Nanobody variants against ATP--cob(I)alamin adenosyltransferase

A tryptophan at the end of a phenylalanine-rich helical stretch marks this site on ATP--cob(I)alamin adenosyltransferase, the target of the nanobody below. All structures and binding changes described here are computed predictions, not experimental observations.

Target sequence: MSMNSTDFPLVWMSLTQEPGHDHEKDFAEFEANLRRGQPFVLLTDTAPAENHEHPPEERKRTALWMKKHKAELQNLVLGMILIETNQAKRLGFKAFSVVFAKFWGYPLFLAASREQAIQMARELLSKKGEST

Starting nanobody: QVQLVESGGGLVQAGGSLRLSCAASGFTHPFHVQAWFRRAPGKEREFVAAIAWFGSSTYYTDSVKGRFTISRDHAKNTVSLQMNSLRPEDTAVYYCARFNHDGFGRPDVGSSYWGQGTRVTVSA

The predicted pose of the binder on its target:
Amino acid sequence: MSMNSTDFPLVWMSLTQEPGHDHEKDFAEFEANLRRGQPFVLLTDTAPAENHEHPPEERKRTALWMKKHKAELQNLVLGMILIETNQAKRLGFKAFSVVFAKFWGYPLFLAASREQAIQMARELLSKKGEST
Amino acid sequence: QVQLVESGGGLVQAGGSLRLSCAASGFTHPFHVQAWFRRAPGKEREFVAAIAWFGSSTYYTDSVKGRFTISRDHAKNTVSLQMNSLRPEDTAVYYCARFNHDGFGRPDVGSSYWGQGTRVTVSA
Repeated sequence: MSMNSTDFPLVWMSLTQEPGHDHEKDFAEFEANLRRGQPFVLLTDTAPAENHEHPPEERKRTALWMKKHKAELQNLVLGMILIETNQAKRLGFKAFSVVFAKFWGYPLFLAASREQAIQMARELLSKKGEST
Repeated sequence: QVQLVESGGGLVQAGGSLRLSCAASGFTHPFHVQAWFRRAPGKEREFVAAIAWFGSSTYYTDSVKGRFTISRDHAKNTVSLQMNSLRPEDTAVYYCARFNHDGFGRPDVGSSYWGQGTRVTVSA
């Protein structure tokens, strides 16, 4: 995973996963966005590969990082928008979205296209500004 | 071949208990959430309980909180749902589900798997 924050508060997560990539940079980028103290939206596609073999130490580190930052994630991440063009796959992901916020602290939304995802992100950001 | 198989359903009187089990086989993916959903006759499938692979985090829909307990047995590769103080409105087909993800919650290809369901009938 990698993050592109050039268009903050739209934060793009790369869908391309390479075996052995350095998660320390992923955590650092995420933490930098949290330190901005402003609400933002994550945008991503489905992961391209099923080989999510992670060393036990890395799994524990990821879980601890999520627990450590759950309050910040709940306050600042307005949602993750998953872009999936296939309708059948979107329906399958809808069940996952029911439980997603309980474990990650922010909701999962589904979009049929990049354009729809950007519009959803702008709506989320606009509603946050209005409710202050 | 990956498979989820539910068992433990049946007929029970109100106030009684049942224990459902979900045996998982053929899965090699380490990051997942397993959950129970249910579908009452004529209604849509609804969330009941979930358990994460890492930590002991569990979550319940409000109507079952305090009565149902989700748990995992790593040695048997099973997830169970202990259902106590059953009510007629708990009557449903109960489905086991598994959602694979990348540790940050991004679903991977084939990220949702479902069992065939096990029927629970709670009589008054």

Numbering runs sequentially along each chain and follows no antibody scheme. Every edit is in the binder, and each mutant is built from and compared with the working design, the best so far.

1. Problem: What does His29→Ser + Phe54→Ile + Gly105→Asn do? Binder His29 grazes target Glu50, Phe54 rests on target Ala63, and Gly105 in CDR3 brushes target Phe96, Phe100 and Trp104. Solution: The mutant is predicted to diminish binding greatly and is dropped. No reliable pose emerges. Asparagine may crowd the aromatic rings, but the edits cannot be judged separately.

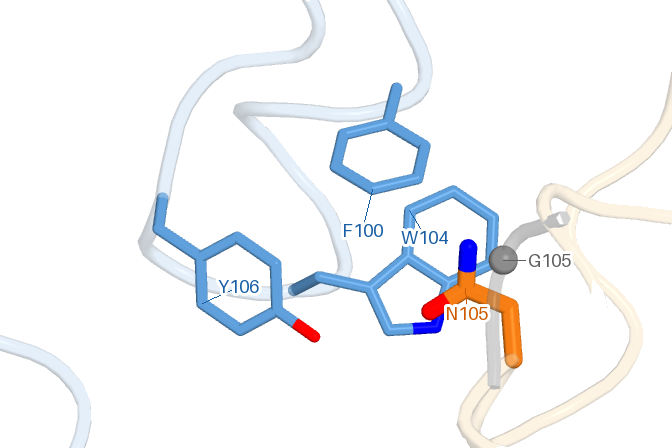
Gly105→Asn, with the old residue in gray, the new side chain in orange and target Phe100, Trp104 and Tyr106 in blue. Only one of the repeated predictions is pictured each time, with dashes for its possible hydrogen bonds; the text goes by what most predictions agree on, which may be fewer bonds.

2. Problem: Binder Pro30 and Phe31 lie against target Arg59, while Arg106 touches target Met1, Thr44 and Met80 and hydrogen-bonds to the Ser14 backbone. How does Pro30→Ala + Phe31→Tyr + Arg106→Gln fare? Solution: It is expected to hurt and is set aside. Tyr31 gains a hydrogen bond to target Thr62, but Ala30 loses steady contact and Gln106 meets only target Leu15. The lost packing probably outweighs the new bond.

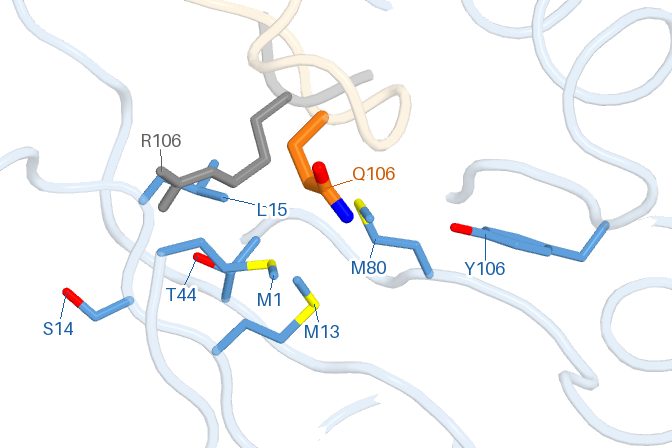
Arg106→Gln with target Met1, Ser14, Leu15, Thr44 and Met80.

3. Problem: What follows from Asp102→Ser + Arg106→His + Ser111→Arg? In CDR3, Asp102 has no steady partner, Arg106 reaches target Ser14, Thr44 and Met80, and Ser111 skims target Phe93. Solution: The combination is predicted to be severely damaging and is discarded. The pose is uncertain, though histidine plausibly lacks arginine's reach.

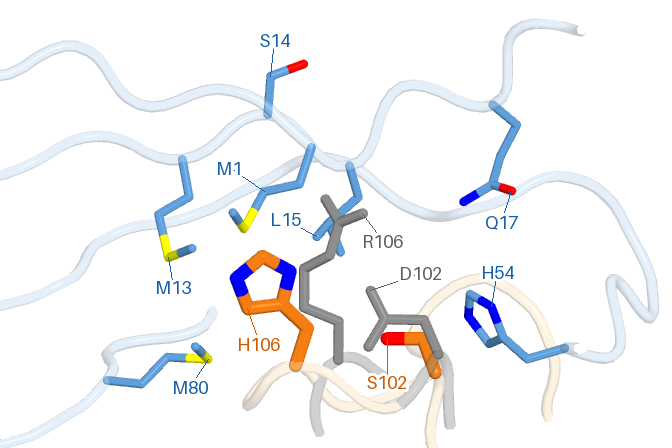
Arg106→His and Asp102→Ser with target Met1, Ser14, His54 and Met80.

4. Problem: What about Asp102→Ser + Arg106→His + Asp108→Glu? The first two edits recur, and binder Asp108 lightly touches target Ala47, Ala49, Glu50 and Phe93. Solution: This too is predicted to destabilize the complex greatly and is dropped. No dependable structure results, and suspicion falls on the two shared edits.

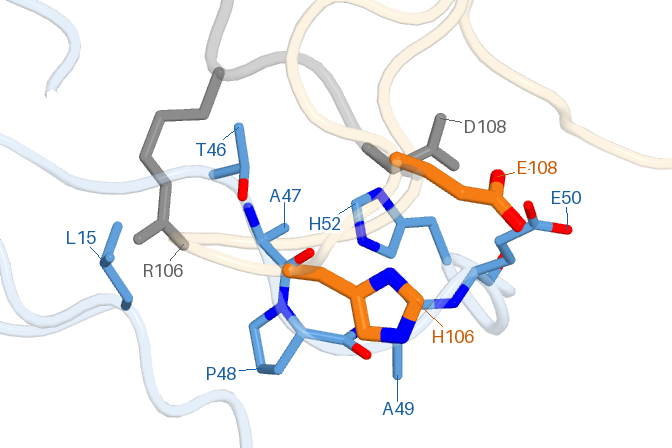
Arg106→His and Asp108→Glu, laid onto the working design's pose, with target Leu15, Ala47, Ala49 and Glu50.

5. Problem: Binder Val33 in CDR1 sits against target Phe103 and Trp104, and Ser57 in CDR2 meets the same phenylalanine. What does Val33→Glu + Ser57→Ile do? Solution: The pair is predicted to diminish binding and is not kept. Both residues still meet target Phe103, but Glu33 trades target Trp104 for Val99. A charge on this oily surface is probably costly.

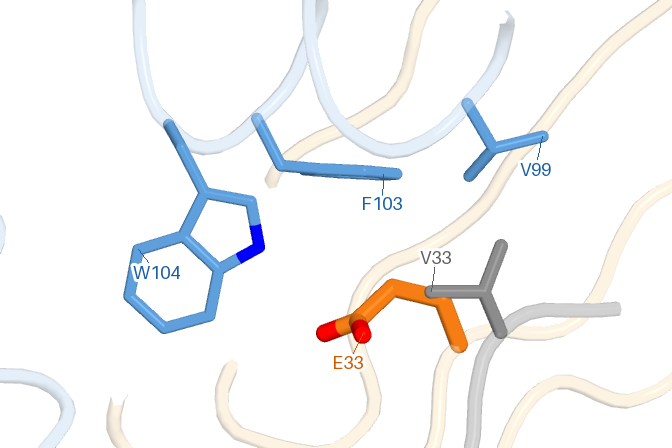
Val33→Glu with target Val99, Phe103 and Trp104.

6. Problem: How does Ile51→Leu + Asp108→Glu fare, where binder Ile51 grazes target Phe103 and Asp108 skirts the target loop around Ala49? Solution: It is predicted to be tolerated without gain, so the working design stays. Glu108 leans on target Ala49 and Glu50, where repulsion between like charges may cancel the closer packing. This suggests that Glu108 is not the main trouble in mutant 4.

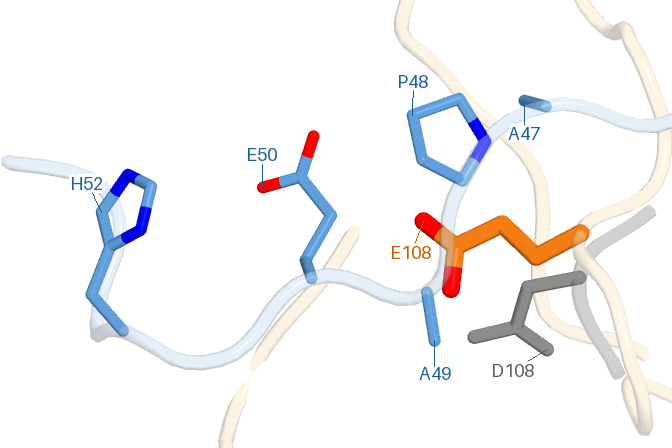
Asp108→Glu with target Ala47, Ala49 and Glu50.

7. Problem: Binder Phe54 rests on target Ala63, Gly103 brushes target Thr62 and Trp104, and Gly110 has no steady contact. What comes of Phe54→Leu + Gly103→Leu + Gly110→Glu? Solution: The mutant is predicted to boost binding and becomes the working design. Leu54 meets target Arg59, Leu103 reaches target His23 and Phe27, and Glu110 stays free. New hydrophobic packing may be responsible, though no single edit can be credited.

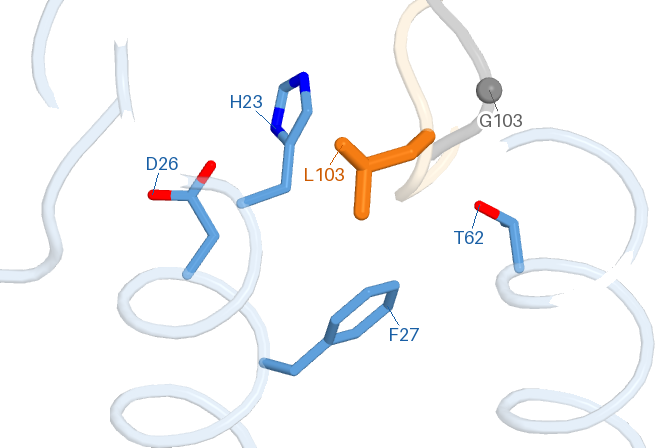
Gly103→Leu with target His23, Asp26, Phe27 and Thr62.

8. Problem: What does Leu54→Trp + Leu103→Val + Pro107→Ala do? The leucines touch target Arg59, His23 and Phe27, while binder Pro107 nestles against target Leu82, Phe93 and Phe96 and shares a backbone hydrogen bond with Ala47. Solution: It is expected to hurt badly and is dropped. Trp54 finds target Ala63, Phe103 and Trp104, but Val103 loses target Phe27, and Ala107 loses target Leu82 and the Ala47 bond. Proline's ring may both fill space and brace CDR3.

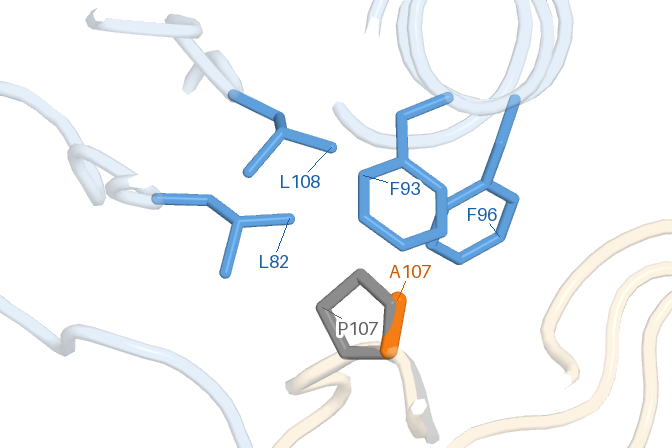
Pro107→Ala with target Leu82, Phe93, Phe96 and Leu108.

9. Problem: Binder Phe99 lies on target Ala95 and Phe96, Gly105 skims target Met80 and the aromatic cluster, and Asp108 meets target Ala49. How does Phe99→Asn + Gly105→Lys + Asp108→Trp fare? Solution: These edits are predicted to destabilize the complex severely, and none is kept. No trustworthy pose is found. Losing a ring and putting lysine in a hydrophobic spot are both plausible causes.

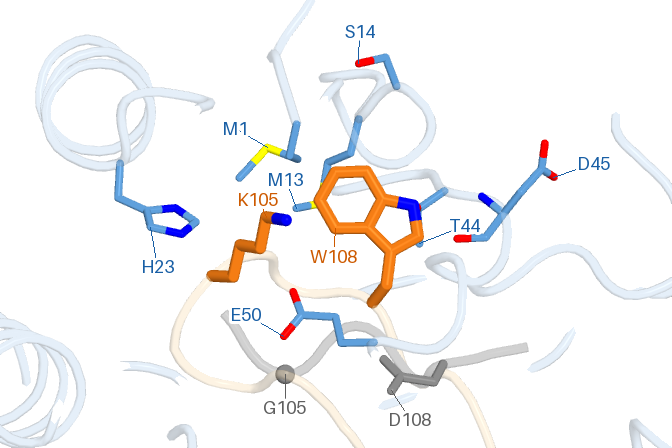
Asp108→Trp and Gly105→Lys, laid onto the working design's pose, with target Met13, Thr44, Asp45 and Glu50.

10. Problem: What about Thr28→Ala + Ser57→Asp? Binder Thr28 grazes the target stretch from Glu50 to Glu53, and Ser57 touches target Phe103. Solution: The pair is predicted to be tolerated, with binding about level, and is not carried forward. Ala28 has no steady contact, while Asp57 still meets the phenylalanine. Both positions seem peripheral.

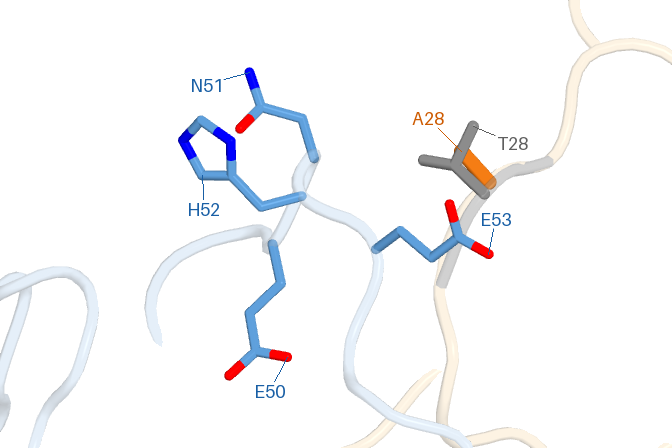
Thr28→Ala with target Glu50, Asn51, His52 and Glu53.

11. Problem: Binder His29 now rests on target Glu50, and Phe99 on target Ala95 and Phe96. What does His29→Tyr + Phe99→Gly do? Solution: It is predicted to diminish binding sharply and is discarded. The binder cannot be placed reliably. As in mutant 9, position 99 loses its ring, which suggests that the ring matters.

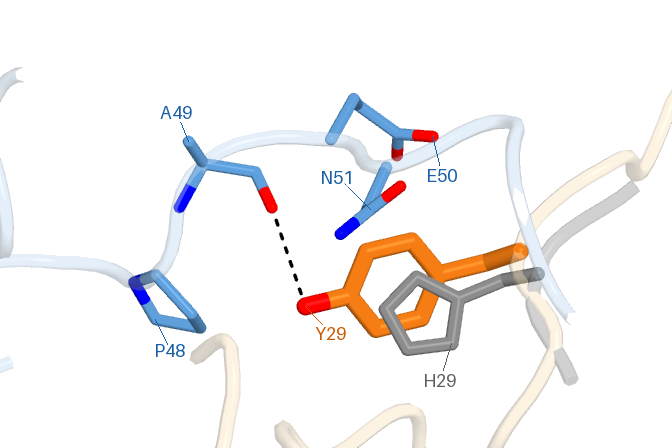
His29→Tyr with target Pro48, Ala49, Glu50 and Asn51.

12. Problem: What follows from His29→Phe + Phe104→Tyr? Binder His29 touches target Glu50, and binder Phe104 sits among target Met1, Asp26, Phe27, Phe30 and Trp65, its backbone bonding to target Trp104 and Tyr106. Solution: The mutant is predicted to be damaging and is set aside. Phe29 keeps its partner, while Tyr104 gains target Met13 but loses Trp65 and the backbone bonds. The hydroxyl may fit poorly in this largely nonpolar pocket.

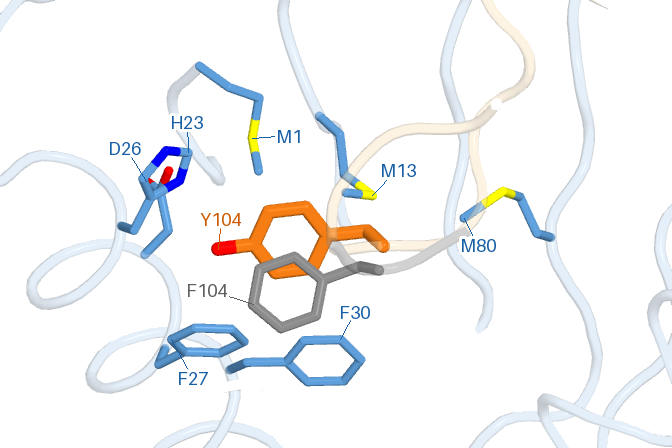
Phe104→Tyr with target Met1, Met13, Asp26, Phe27 and Phe30.

13. Problem: Binder Val109 shares a backbone hydrogen bond with target Ala47, and Glu110 has no steady partner. How does Val109→Ser + Glu110→Gly fare? Solution: The pair is predicted to be advantageous and enters the working design. Ser109 keeps that bond and adds one to the backbone of target Ala49, while Gly110 remains free. A small polar residue probably suits this exposed backbone, though glycine's flexibility or shifted CDR1 contacts may contribute.

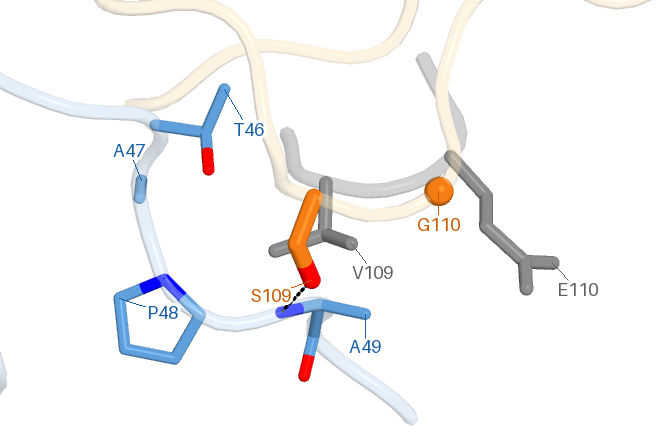
Val109→Ser and Glu110→Gly with target Thr46, Ala47, Pro48 and Ala49.

14. Problem: What does Leu103→His + Arg106→Tyr do? Binder Leu103 now touches target His23 and Thr62, and Arg106 hydrogen-bonds to target Thr44 and the Ser14 backbone. Solution: It is expected to hurt greatly and is dropped. His103 keeps the same neighbors, while Tyr106 still lies against target Met1, Thr44 and Met80 but makes neither bond. Bulk alone apparently cannot replace arginine's hydrogen-bond donors.

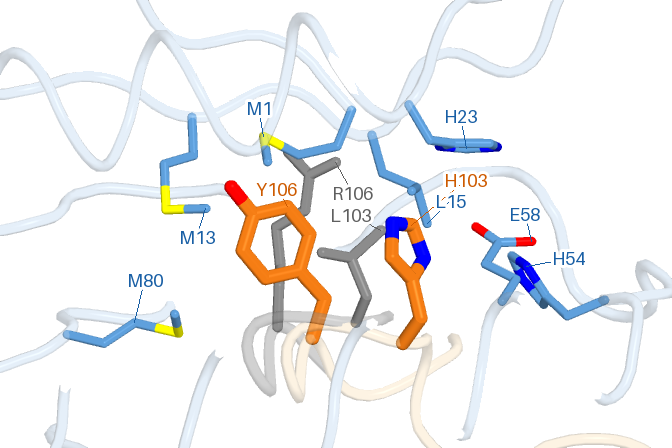
Arg106→Tyr and Leu103→His with target Met1, Met13, Leu15, His23 and Met80.

15. Problem: Binder Phe104 occupies its pocket, Asp108 meets target Ala47 and Ala49, and Ser111 meets target Lys89. What comes of Phe104→Val + Asp108→Ile + Ser111→Leu? Solution: The mutant is predicted to be highly damaging and is not kept. Val104 loses target Met1, Asp26, Phe27 and Trp65, Ile108 retains only target Ala49, and Leu111 scarcely reaches the lysine. An underfilled pocket is a likely cause.

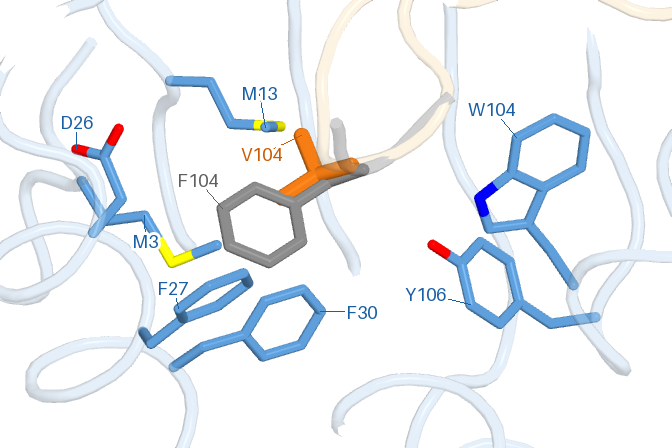
Phe104→Val with target Met13, Asp26, Phe27, Phe30 and Tyr106.

16. Problem: How does Phe99→Tyr + Leu103→Gly fare, with binder Phe99 on target Ala95 and Phe96, and Leu103 on target His23 and Thr62? Solution: The pair is predicted to stabilize the complex and is carried forward. The pose shifts: Tyr99 lies among target Phe93, Phe96 and Trp104, and the Gly103 backbone bonds to that tryptophan. Better seating on the aromatic cluster may explain the gain, although neither edit is tested alone.

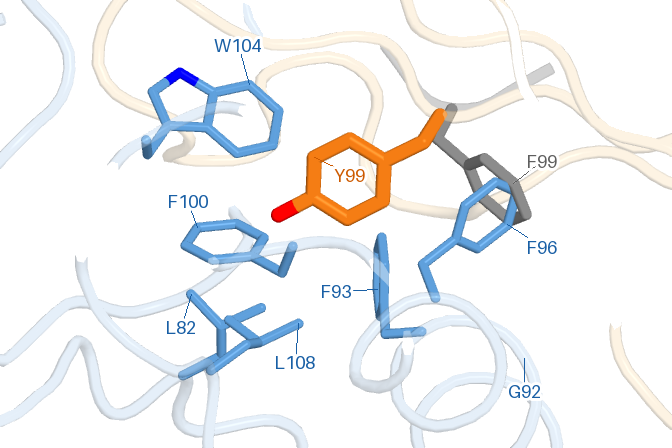
Phe99→Tyr with target Phe93, Phe96, Phe100 and Trp104.

17. Problem: Binder Asp108 now shares a backbone hydrogen bond with target Ala49, and Gly110 brushes target Thr46, Pro48, Glu84, Lys89 and Phe93. What does Asp108→Ala + Gly110→Asp do? Solution: It is predicted to diminish binding greatly and is discarded. Ala108 loses the bond, Asp110 finds no steady partner, and binder Arg106 loses its bond to target Ala47. Since alanine has the same backbone, the cause may be an altered loop shape.

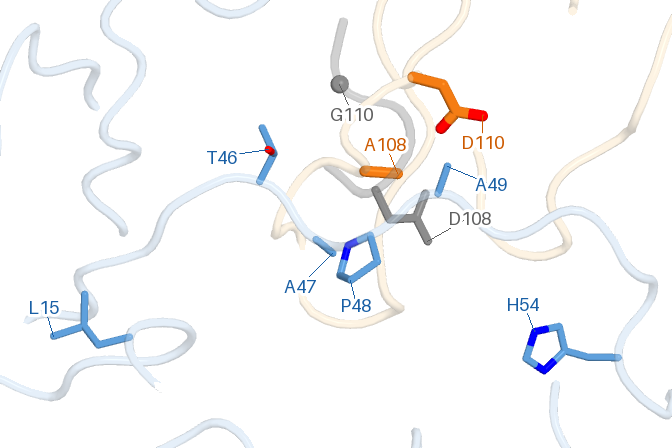
Asp108→Ala and Gly110→Asp with target Thr46, Ala47, Pro48 and Ala49.

18. Problem: What about Asp108→Ala + Ser112→Asp, where binder Asp108 bonds to target Ala49 and Ser112 touches target Phe93? Solution: The mutant is predicted to destabilize the complex strongly and is dropped. The Ala49 bond disappears again, and Asp112 sets a charge against the ring. The shared alanine is the natural suspect, but it is never isolated.

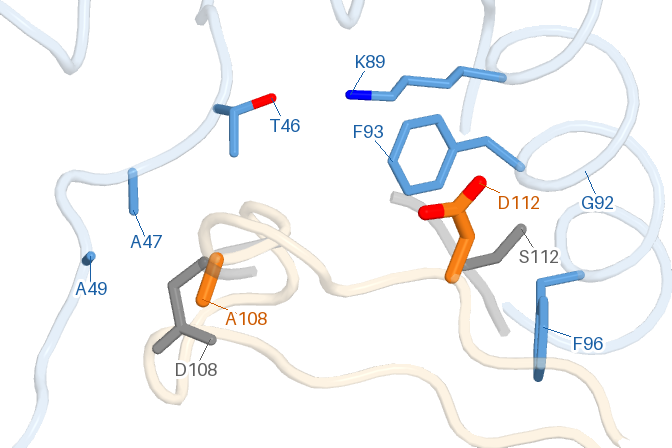
Asp108→Ala and Ser112→Asp with target Ala47, Ala49, Lys89 and Phe93.

The best design overall is mutant 16, which is predicted to bind far better than the start. It differs from the start by Phe54→Leu + Phe99→Tyr + Val109→Ser, since positions 103 and 110 return to glycine.

Final sequence: QVQLVESGGGLVQAGGSLRLSCAASGFTHPFHVQAWFRRAPGKEREFVAAIAWLGSSTYYTDSVKGRFTISRDHAKNTVSLQMNSLRPEDTAVYYCARYNHDGFGRPDSGSSYWGQGTRVTVSA

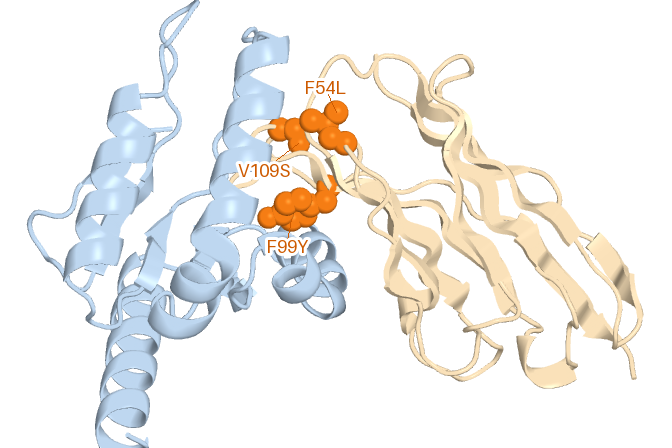
The final complex, with the target in pale blue, the binder in pale orange and the side chains that differ from the start as orange spheres.

The predictions favor a binder that covers the target's aromatic stretch, from Phe93 to Trp104, with nonpolar and aromatic side chains. Binder Val33, Phe37, Phe47, Ala50 and Tyr59 supply much of this surface, along with a ring at position 99, tyrosine in the best design. Binder Pro30, Phe31 and Leu54 gather around target Arg59.

In CDR3, they favor phenylalanine at 104 for the pocket lined by target Phe27, Phe30 and Trp65, and proline at 107 against target Leu82 and Phe93. Arginine is preferred at 106, where in the final model it hydrogen-bonds to target Thr44 and nearby backbone and forms a salt bridge with Asp45. An acidic residue at 108 and serine at 109 appear to suit the target loop around Ala49.

The predictions disfavor mutants that remove the ring at binder position 99, replace Arg106 or Pro107, shrink or hydroxylate Phe104, enlarge Gly105, make 108 nonpolar, or put a charge at 33 or 112. Each of these edits appears only alongside others, so the warnings are firmest where the pattern repeats, as at 99 and 106.